We start with an 89-residue minibinder that lays its second helix along a largely hydrophobic surface of its target, with its first helix covering one edge. The target is a DUF2505 domain-containing protein from Gordonia.

Here is the target: MSSKLQHSVTYPFSTQRLWELVTNEQYWHDLIERINSSHGHIDSYTRDGDTVVVEMHQGIPADKLPSGVTKIKPGDMEIPRRNTFRLVGDTIEGEIAATVDGAPVKINGTLTMSGDPARTDYTADVAVSIPLLGGKIEKQVIGHLIDLLDSEHGHTVDWEQENRLT

And here is the starting design: EEEEEEELEELEEEIYEKAYPAYESFVKDARESNGGDNDPFVKLAYVLFGIILLYYMLELALALLRLLFGDDDDDDDRRRLRRRRRRRR

The two are predicted to dock like this:
């Protein structure tokens, strides 16, 4: 059982410029730091021709979690993420995946980046595997994921402006 | 018997009905206790905290319910049901 997320964002630059960001390893390091400065990091960045795979972690350190949570699930909250991008003609096609350690939450989706000015179109499935309640909770998660995608978009636009010399 | 199975299902449904409002209240209270940080990732994190707590509390509650009501060693009921189906065929 899962719920579907659909969302779109538009950039003040071309898809070709987006590909320049996606293929810049430092862009990923800077992005994750801006989104999750206390815990976020890039685990690996791999480029093979027109394909980029980025693996990363987000999370909250255990000492910043409410005490009720750490009594039940000790340790940091860890959210492993994987993004894959492929340049196909003038379009970038991608996949996104994320899970939450210790929680029955899975996020899997695709994206397409196209146009000038560029537009990213997201489609994702959000699954919370809790009987009877999962559907309601999935919709709450989707709302926050959309806000996070908008935040990532804003950071990306800012990063491009700051690094426009290349 | 069937009455015990129906009673267990009703109790399980009641646990789920009470769990959701408690989950929502926890997530709201946790956000307010942390000063209402507007960072989108932090907001998502509190929902994820709630999901983790809900998941483990539900598992505990359902396990305790089954311990109290499922202390019968009733493998025989499943064996009898399978034998009756075979005989009818």
């Amino acid at each position: 059982m899962s719920s579907k997320l659909q969302h779109s964002v538009t950039y003040p630059f071309s898809t070709q410029r987006l590909w320049e960001l996606v293929t810049n390893e430092q862009y990923w390091h800077d992005l994750i730091e801006r989104i999750n400065s206390s815990h976020g990091h890039i685990d690996s960045y791999t480029r093979d021709g027109d394909t980029v795979v980025v693996e990363m972690h987000q999370g909250i350190p255990a000492d910043k979690l409410p005490s009720g949570v750490t009594k039940i699930k000790p340790g940091d909250m860890e959210i492993p993420r994987r993004n894959t991008f492929r340049l196909v003609g003038d379009t970038i096609e991608g996949e996104i995946a994320a899970t939450v350690d210790g929680a029955p939450v899975k996020i899997n989706g695709t994206l397409t980046m196209s146009g000038d000015p560029a537009r990213t179109d997201y489609t994702a499935d959000v699954a919370v595997s809790i009987p009877l309640l999962g559907g309601k909770i999935e919709k709450q998660v989707i709302g926050h994921l959309i806000d996070l995608l908008d935040s990532e978009h804003g950071h990306t636009v800012d990063w491009e402006q700051e690094n426009r010399l290349t | 018997e069937e009455e015990e199975e129906e009673e267990l299902e009703e109790l399980e449904e009641e646990i789920y009905e009470k769990a959701y409002p408690a989950y929502e209240s926890f997530v709201k209270d946790a956000r307010e206790s942390n000063g209402g940080d507007n960072d989108p990732f932090v907001k998502l994190a509190y929902v994820l905290f709630g999901i983790i707590l809900l998941y483990y509390m539900l598992e505990l509650a359902l396990a305790l319910l089954r311990l109290l009501f499922g202390d019968d060693d009733d493998d025989d009921d499943r064996r009898r049901l399978r034998r009756r189906r075979r005989r009818r065929r």

Every structure and binding effect we discuss is computed, not measured.

On the binder's second helix, Pro40 and Leu44 meet the target helix around His144 and Leu148, while Leu48 reaches strand residues Met77 and Ile79. From its first helix, Tyr16, Tyr20 and Tyr23 line the target between Pro131 and Gln140. Mutations are always in the binder, and the partners they touch are in the target. Each round builds on the best design so far, the baseline.

We begin with Leu48Phe, Tyr55Val and Tyr56His. Leu48 touches Met77, Ile79 and Val100, Tyr55 meets Pro104 and Ile130, and Tyr56 meets Ile72. With these installed, the binder is predicted to be superior, and all three enter the baseline. Phe48 adds Val105 and Val141, while the other two keep their partners. The ring may fill a hydrophobic pocket better, though its contribution is not isolated.

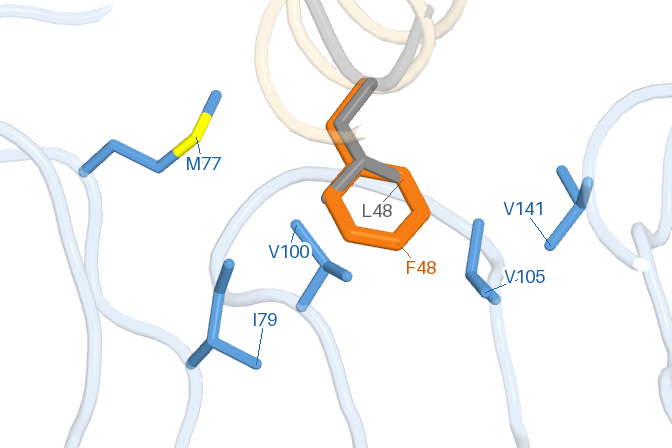
Leu48Phe, old side chain gray and new orange, among target Met77, Ile79, Val100, Val105 and Val141 in blue. Throughout, dashed lines are the polar contacts of just the one model drawn; a bond that most other predictions lack is treated as absent in the text.

Next come Glu13Phe, Tyr16Phe and Phe49Trp. Glu13 and Tyr16 lie against the target's Leu132 loop, and Phe49 against a patch including Ile60 and Pro66. In the model, binding appears no better or worse, so the baseline stays. Phe13 only grazes Leu132, Phe16 keeps its contacts, and Trp49 trades Ile60 and Pro66 for Lys73. The Tyr16 hydroxyl may be dispensable.

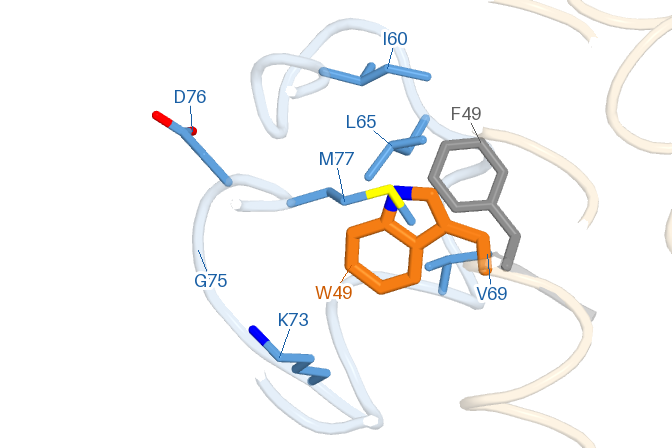
Phe49Trp with target Ile60, Leu65, Val69, Lys73 and Met77.

Round three brings Tyr23Asn, Pro40His and Leu53Met. Tyr23 hydrogen-bonds to Gln140, Pro40 rests on Asp147, Leu148 and Ser151, and Leu53 touches Val69 and Ile72. The binder's hold is expected to loosen. Met53 keeps its partners, but Asn23 loses steady contact, His40 loses Ser151, and binder Tyr16 slips off the target loop. The first helix may be less well seated.

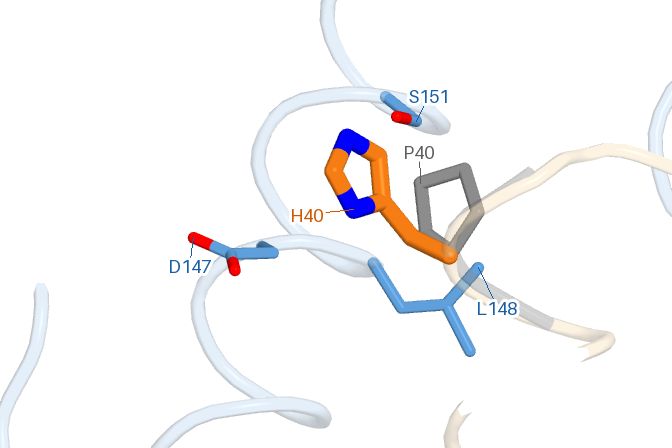
Pro40His with target Asp147, Leu148 and Ser151.

Now take Tyr16Arg and Ile52Leu. Tyr16 covers Pro131, Leu132 and Leu133, and Ile52 touches Lys73 and Ala103. This binder is predicted to stick less well than the baseline. Those partners all remain, and Leu52 adds Gly102, so the contacts do not explain it.

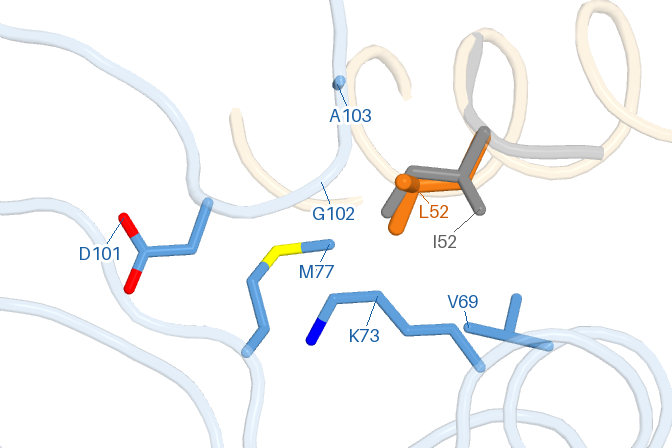
Ile52Leu with target Lys73, Gly102 and Ala103.

Round five combines Phe48Leu, Leu54Met and Val55Ile. Phe48 occupies its pocket, and Leu54 and Val55 both touch Ile130. The set seems to hurt modelled binding. Leu48 gives up Val105 and Val141, Met54 trades Ile130 for Ile137, and Ile55 keeps its partners. That fits a pocket preferring phenylalanine, without proving it.

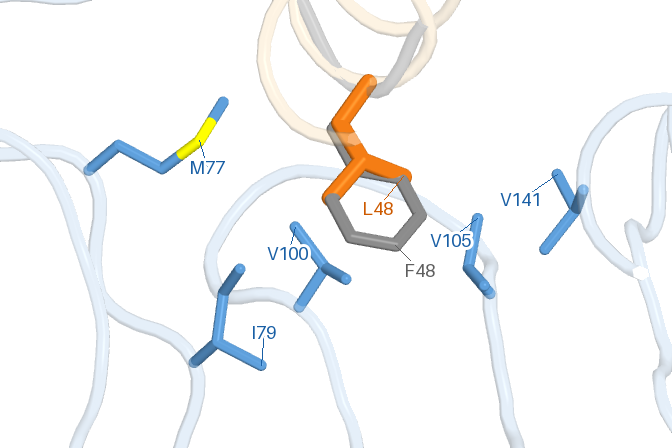
Phe48Leu with target Met77, Ile79, Val100, Val105 and Val141.

What about Tyr20Gln, Phe41Tyr and Leu44Gln? Tyr20 touches Leu133, Lys136 and Ile137, Phe41 sits by Asn36, Gln58 and Ile79, and Leu44 meets His144 and Leu145. The computed change in binding is a large decrease. The binder cannot be placed reliably, so we have no new contacts to read. Burying added polar groups is a plausible cost.

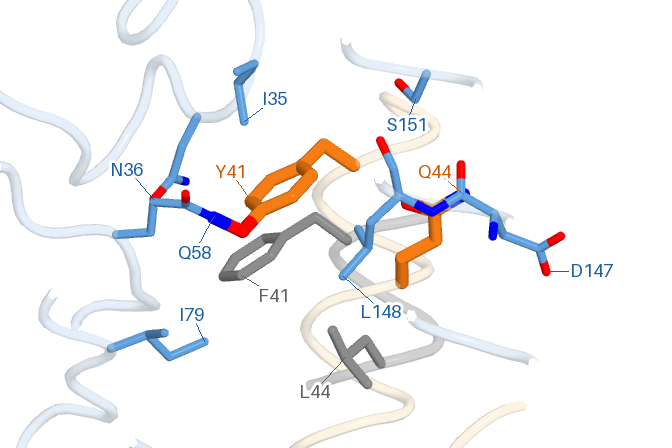
Phe41Tyr and Leu44Gln with target Asn36, Gln58, Ile79 and Leu148.

Round seven tries Glu13Asp, Tyr23Glu and Pro40Arg, where the old residues touch Leu132, Gln140 and Asp147 respectively. With these in place, we get a predicted inferior binder. Asp13 forms a salt bridge with Lys136, Arg40 forms one with Asp147, and Glu23 hydrogen-bonds to His144. These apparently fail to repay the packing lost by the first helix.

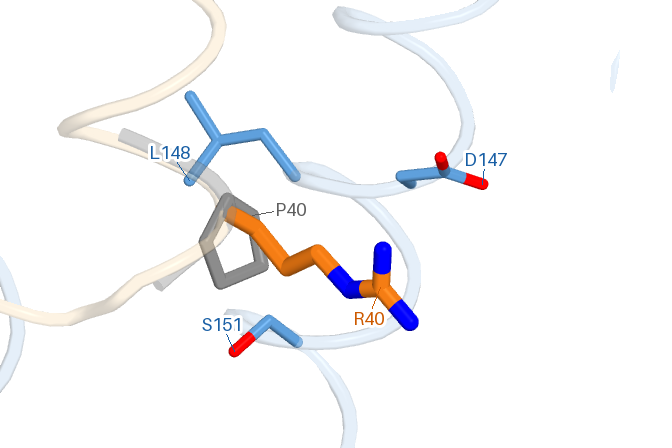
Pro40Arg with target Asp147, Leu148 and Ser151.

Then we have Phe26Tyr, Leu44Gly and Leu53Ala. Phe26 brushes Val69, Leu44 lies against His144 and Leu145, and Leu53 against Val69 and Ile72. In the model, the binder appears far worse at binding, with no dependable placement. Trimming two leucines probably removes hydrophobic packing, and glycine may destabilize the helix.

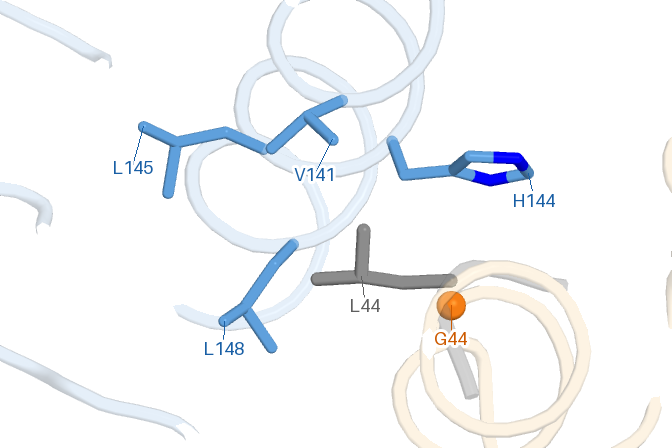
Leu44Gly with target Val141, His144, Leu145 and Leu148.

Round nine makes Phe26Met, Lys43Glu and Ile51Ala. Phe26 is near Val69, Lys43 touches His144, and Ile51 nestles among Pro104, Val105 and Ile137. With these present, the predicted hold loosens. Met26 has no steady partner, Glu43 keeps His144, and Ala51 only skims Pro104 and Ile130, probably leaving a hydrophobic gap.

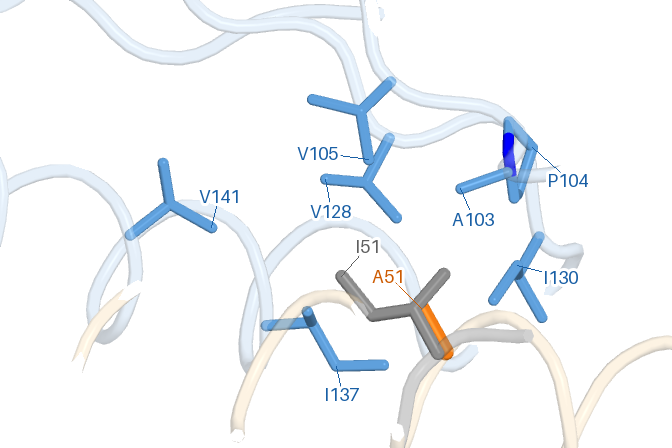
Ile51Ala with target Pro104, Val105, Ile130 and Ile137.

Phe26Met returns, now with Asp39Gln and Pro40Ala. Phe26 and Asp39 lightly touch Val69 and Ile35 respectively, and Pro40 sits on the target helix. This binder is expected to stick worse than the baseline. Met26 finds Pro66, but Gln39 has no steady partner, Ala40 loses Ser151, and binder Tyr16 leaves the target loop. Proline's rigidity may help position the binder.

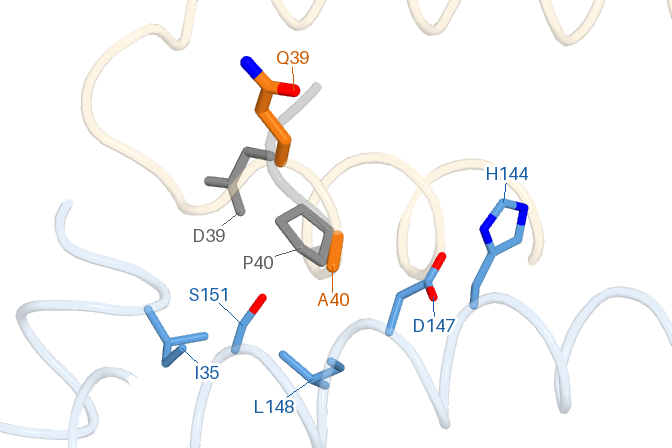
Pro40Ala and Asp39Gln with target Ile35, Asp147, Leu148 and Ser151.

Round eleven introduces Tyr16Met, Pro40Tyr and Phe48Tyr, at residues touching the target's Leu132 loop, Leu148 and the Val105 pocket respectively. Predicted binding suffers badly, and no reliable bound arrangement emerges. A hydroxyl in the oily pocket, or a bulky ring replacing proline, could be responsible.

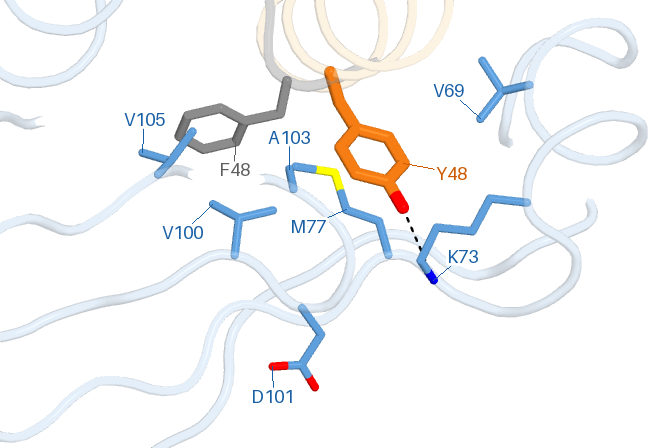
Phe48Tyr with target Met77, Val100, Ala103 and Val105.

Now consider Tyr20Ile, Pro40Lys and Val47Leu. Tyr20 lies by Leu133 and Lys136, Pro40 by Asp147, and Val47 by Gln140. The computed effect on binding is a decrease. Lys40 keeps its partners and Leu47 adds Val141 and His144, but Ile20 loses steady contact, and binder Tyr16 and Tyr23 shed partners. Again, the first helix seems unseated.

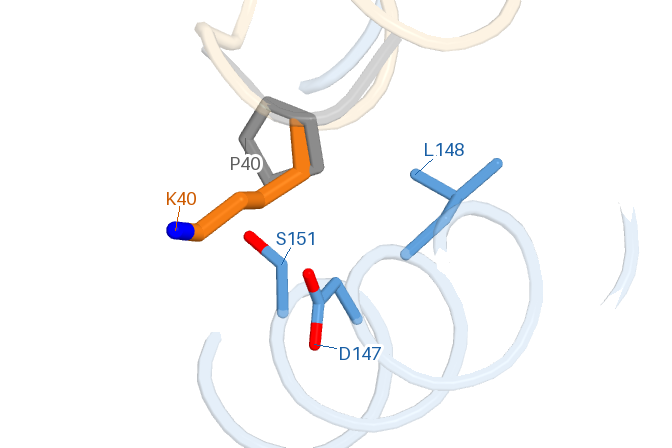
Pro40Lys with target Asp147, Leu148 and Ser151.

Round thirteen pairs Val47Asn with Leu53Trp. Val47 touches Gln140, and Leu53 touches Val69 and Ile72. With both installed, the binder is predicted to be about equivalent, and the baseline stands. Asn47 hydrogen-bonds to Gln140 and His144, while Trp53 just grazes Gly68 and Ile72. Gains at this polar edge may offset lost packing.

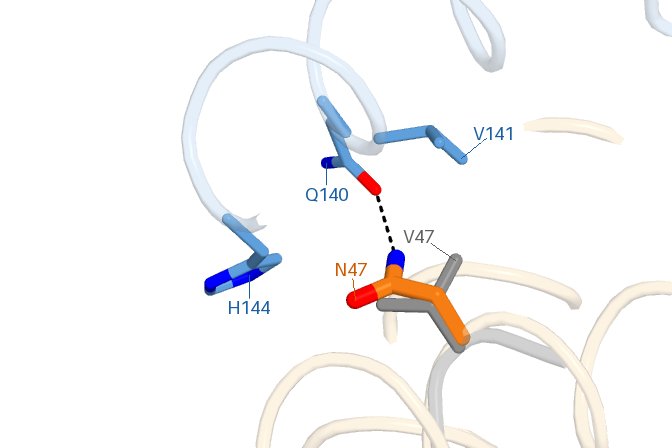
Val47Asn with target Gln140, Val141 and His144.

Next are Glu13Leu, Tyr16Leu and Leu54Val, all at residues touching the target stretch from Ile130 to Leu133. In the model, they leave the binder worse at binding. Both new leucines keep the old partners, while Val54 loses Leu133, perhaps because it is too short.

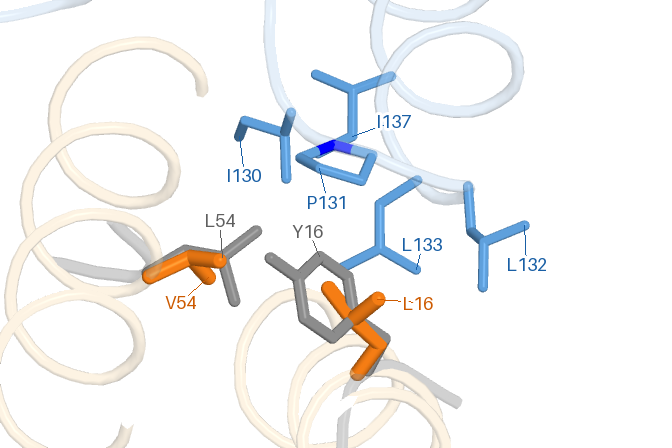
Tyr16Leu and Leu54Val with target Ile130, Pro131, Leu132 and Leu133.

Round fifteen takes just Glu13Leu and Tyr16Leu, where both old residues touch Leu132. The modelled hold still loosens, so Leu54Val is not needed for a loss. The partners are unchanged and offer no explanation. Since Phe16 appeared in a neutral round, and Arg16 and Leu16 only in losing ones, the target loop may prefer a flat ring.

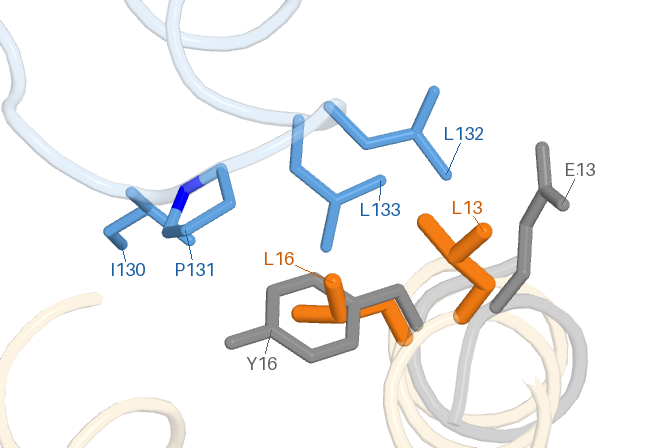
Tyr16Leu and Glu13Leu with target Ile130, Pro131, Leu132 and Leu133.

Then come Val42Met and Ala45Met. Val42 has no steady partner, and Ala45 touches Ile60. The binder bearing both is predicted to stick better, and it becomes the baseline. Met42 reaches Ile60, Met45 spans Ile60 and Ile79, and binder Phe41 shifts from target Ile79 to Ile35. Long, flexible side chains probably fill spare room over these hydrophobic strands, though we cannot divide the credit.

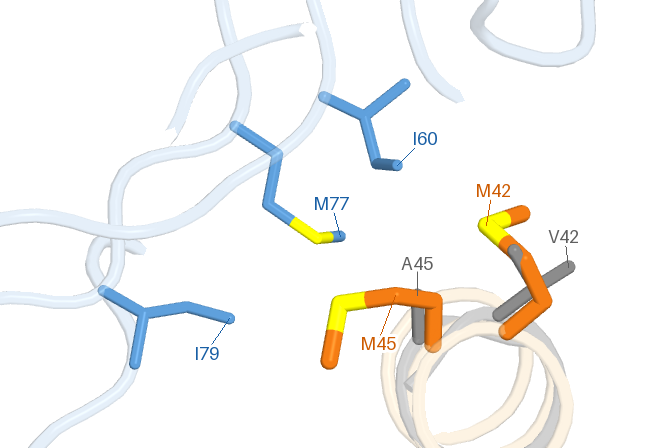
Ala45Met and Val42Met with target Ile60, Met77 and Ile79.

Round seventeen makes Glu12Lys, Glu24Gln and Met57Glu, at positions without steady target contact. The set seems neutral for predicted binding and is not kept. The new residues find no partners either, which probably explains why the charge changes matter little.

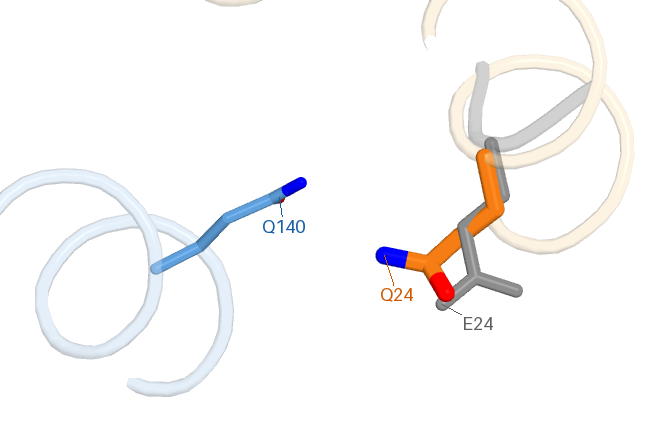
Glu24Gln with target Gln140.

Now take Tyr20Ser, Leu44Pro and Leu58Ile. Tyr20 touches Leu133 and Lys136, Leu44 meets Val141, His144 and Leu145, and Leu58 brushes Ile130 and Leu133. Computed binding drops sharply, with no trustworthy placement. Proline likely distorts the main binding helix, and serine cannot supply a ring's packing.

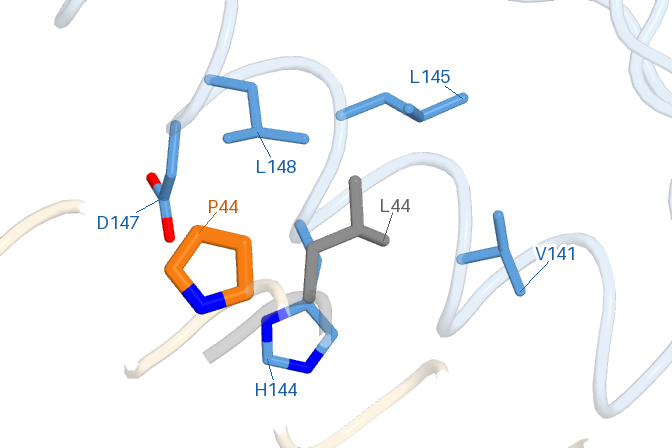
Leu44Pro with target Val141, His144, Leu145 and Leu148.

The best design, then, comes from round sixteen. It carries Val42Met, Ala45Met, Leu48Phe, Tyr55Val and Tyr56His, and is predicted to bind better than the start, through a confidently modelled interface.

Here is its sequence: EEEEEEELEELEEEIYEKAYPAYESFVKDARESNGGDNDPFMKLMYVFFGIILLVHMLELALALLRLLFGDDDDDDDRRRLRRRRRRRR

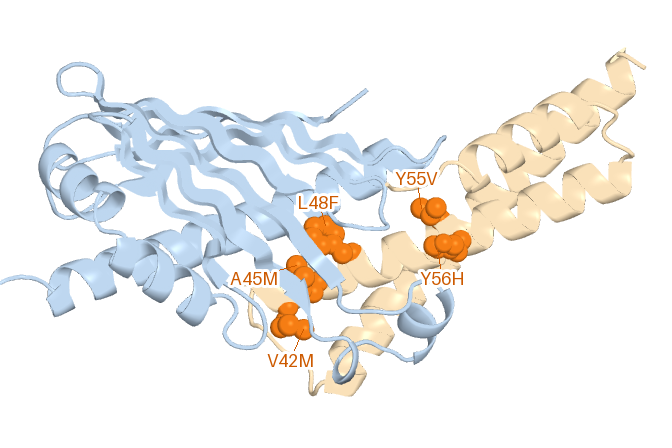
The final complex, target pale blue and binder pale orange, with side chains that differ from the start as orange spheres.

So what does this target want? The predictions favor a well-filled hydrophobic face on the binder's second helix: methionines at 42 and 45 over target Ile60, phenylalanine at 48 in the pocket, and binder Phe41, Leu44 and Ile51 retained. They also favor keeping Pro40 and aromatic rings at 16, 20 and 23. Binder position 47 may accept a polar side chain, and 12, 24 and 57 look tolerant.

They disfavor shrinking the core side chains, adding polar groups there, or trading aromatic packing for salt bridges. Every round replacing Leu44, whether with glutamine, glycine or proline, fares far worse in the model. Because the mutations come in groups, each preference at a single position remains an inference.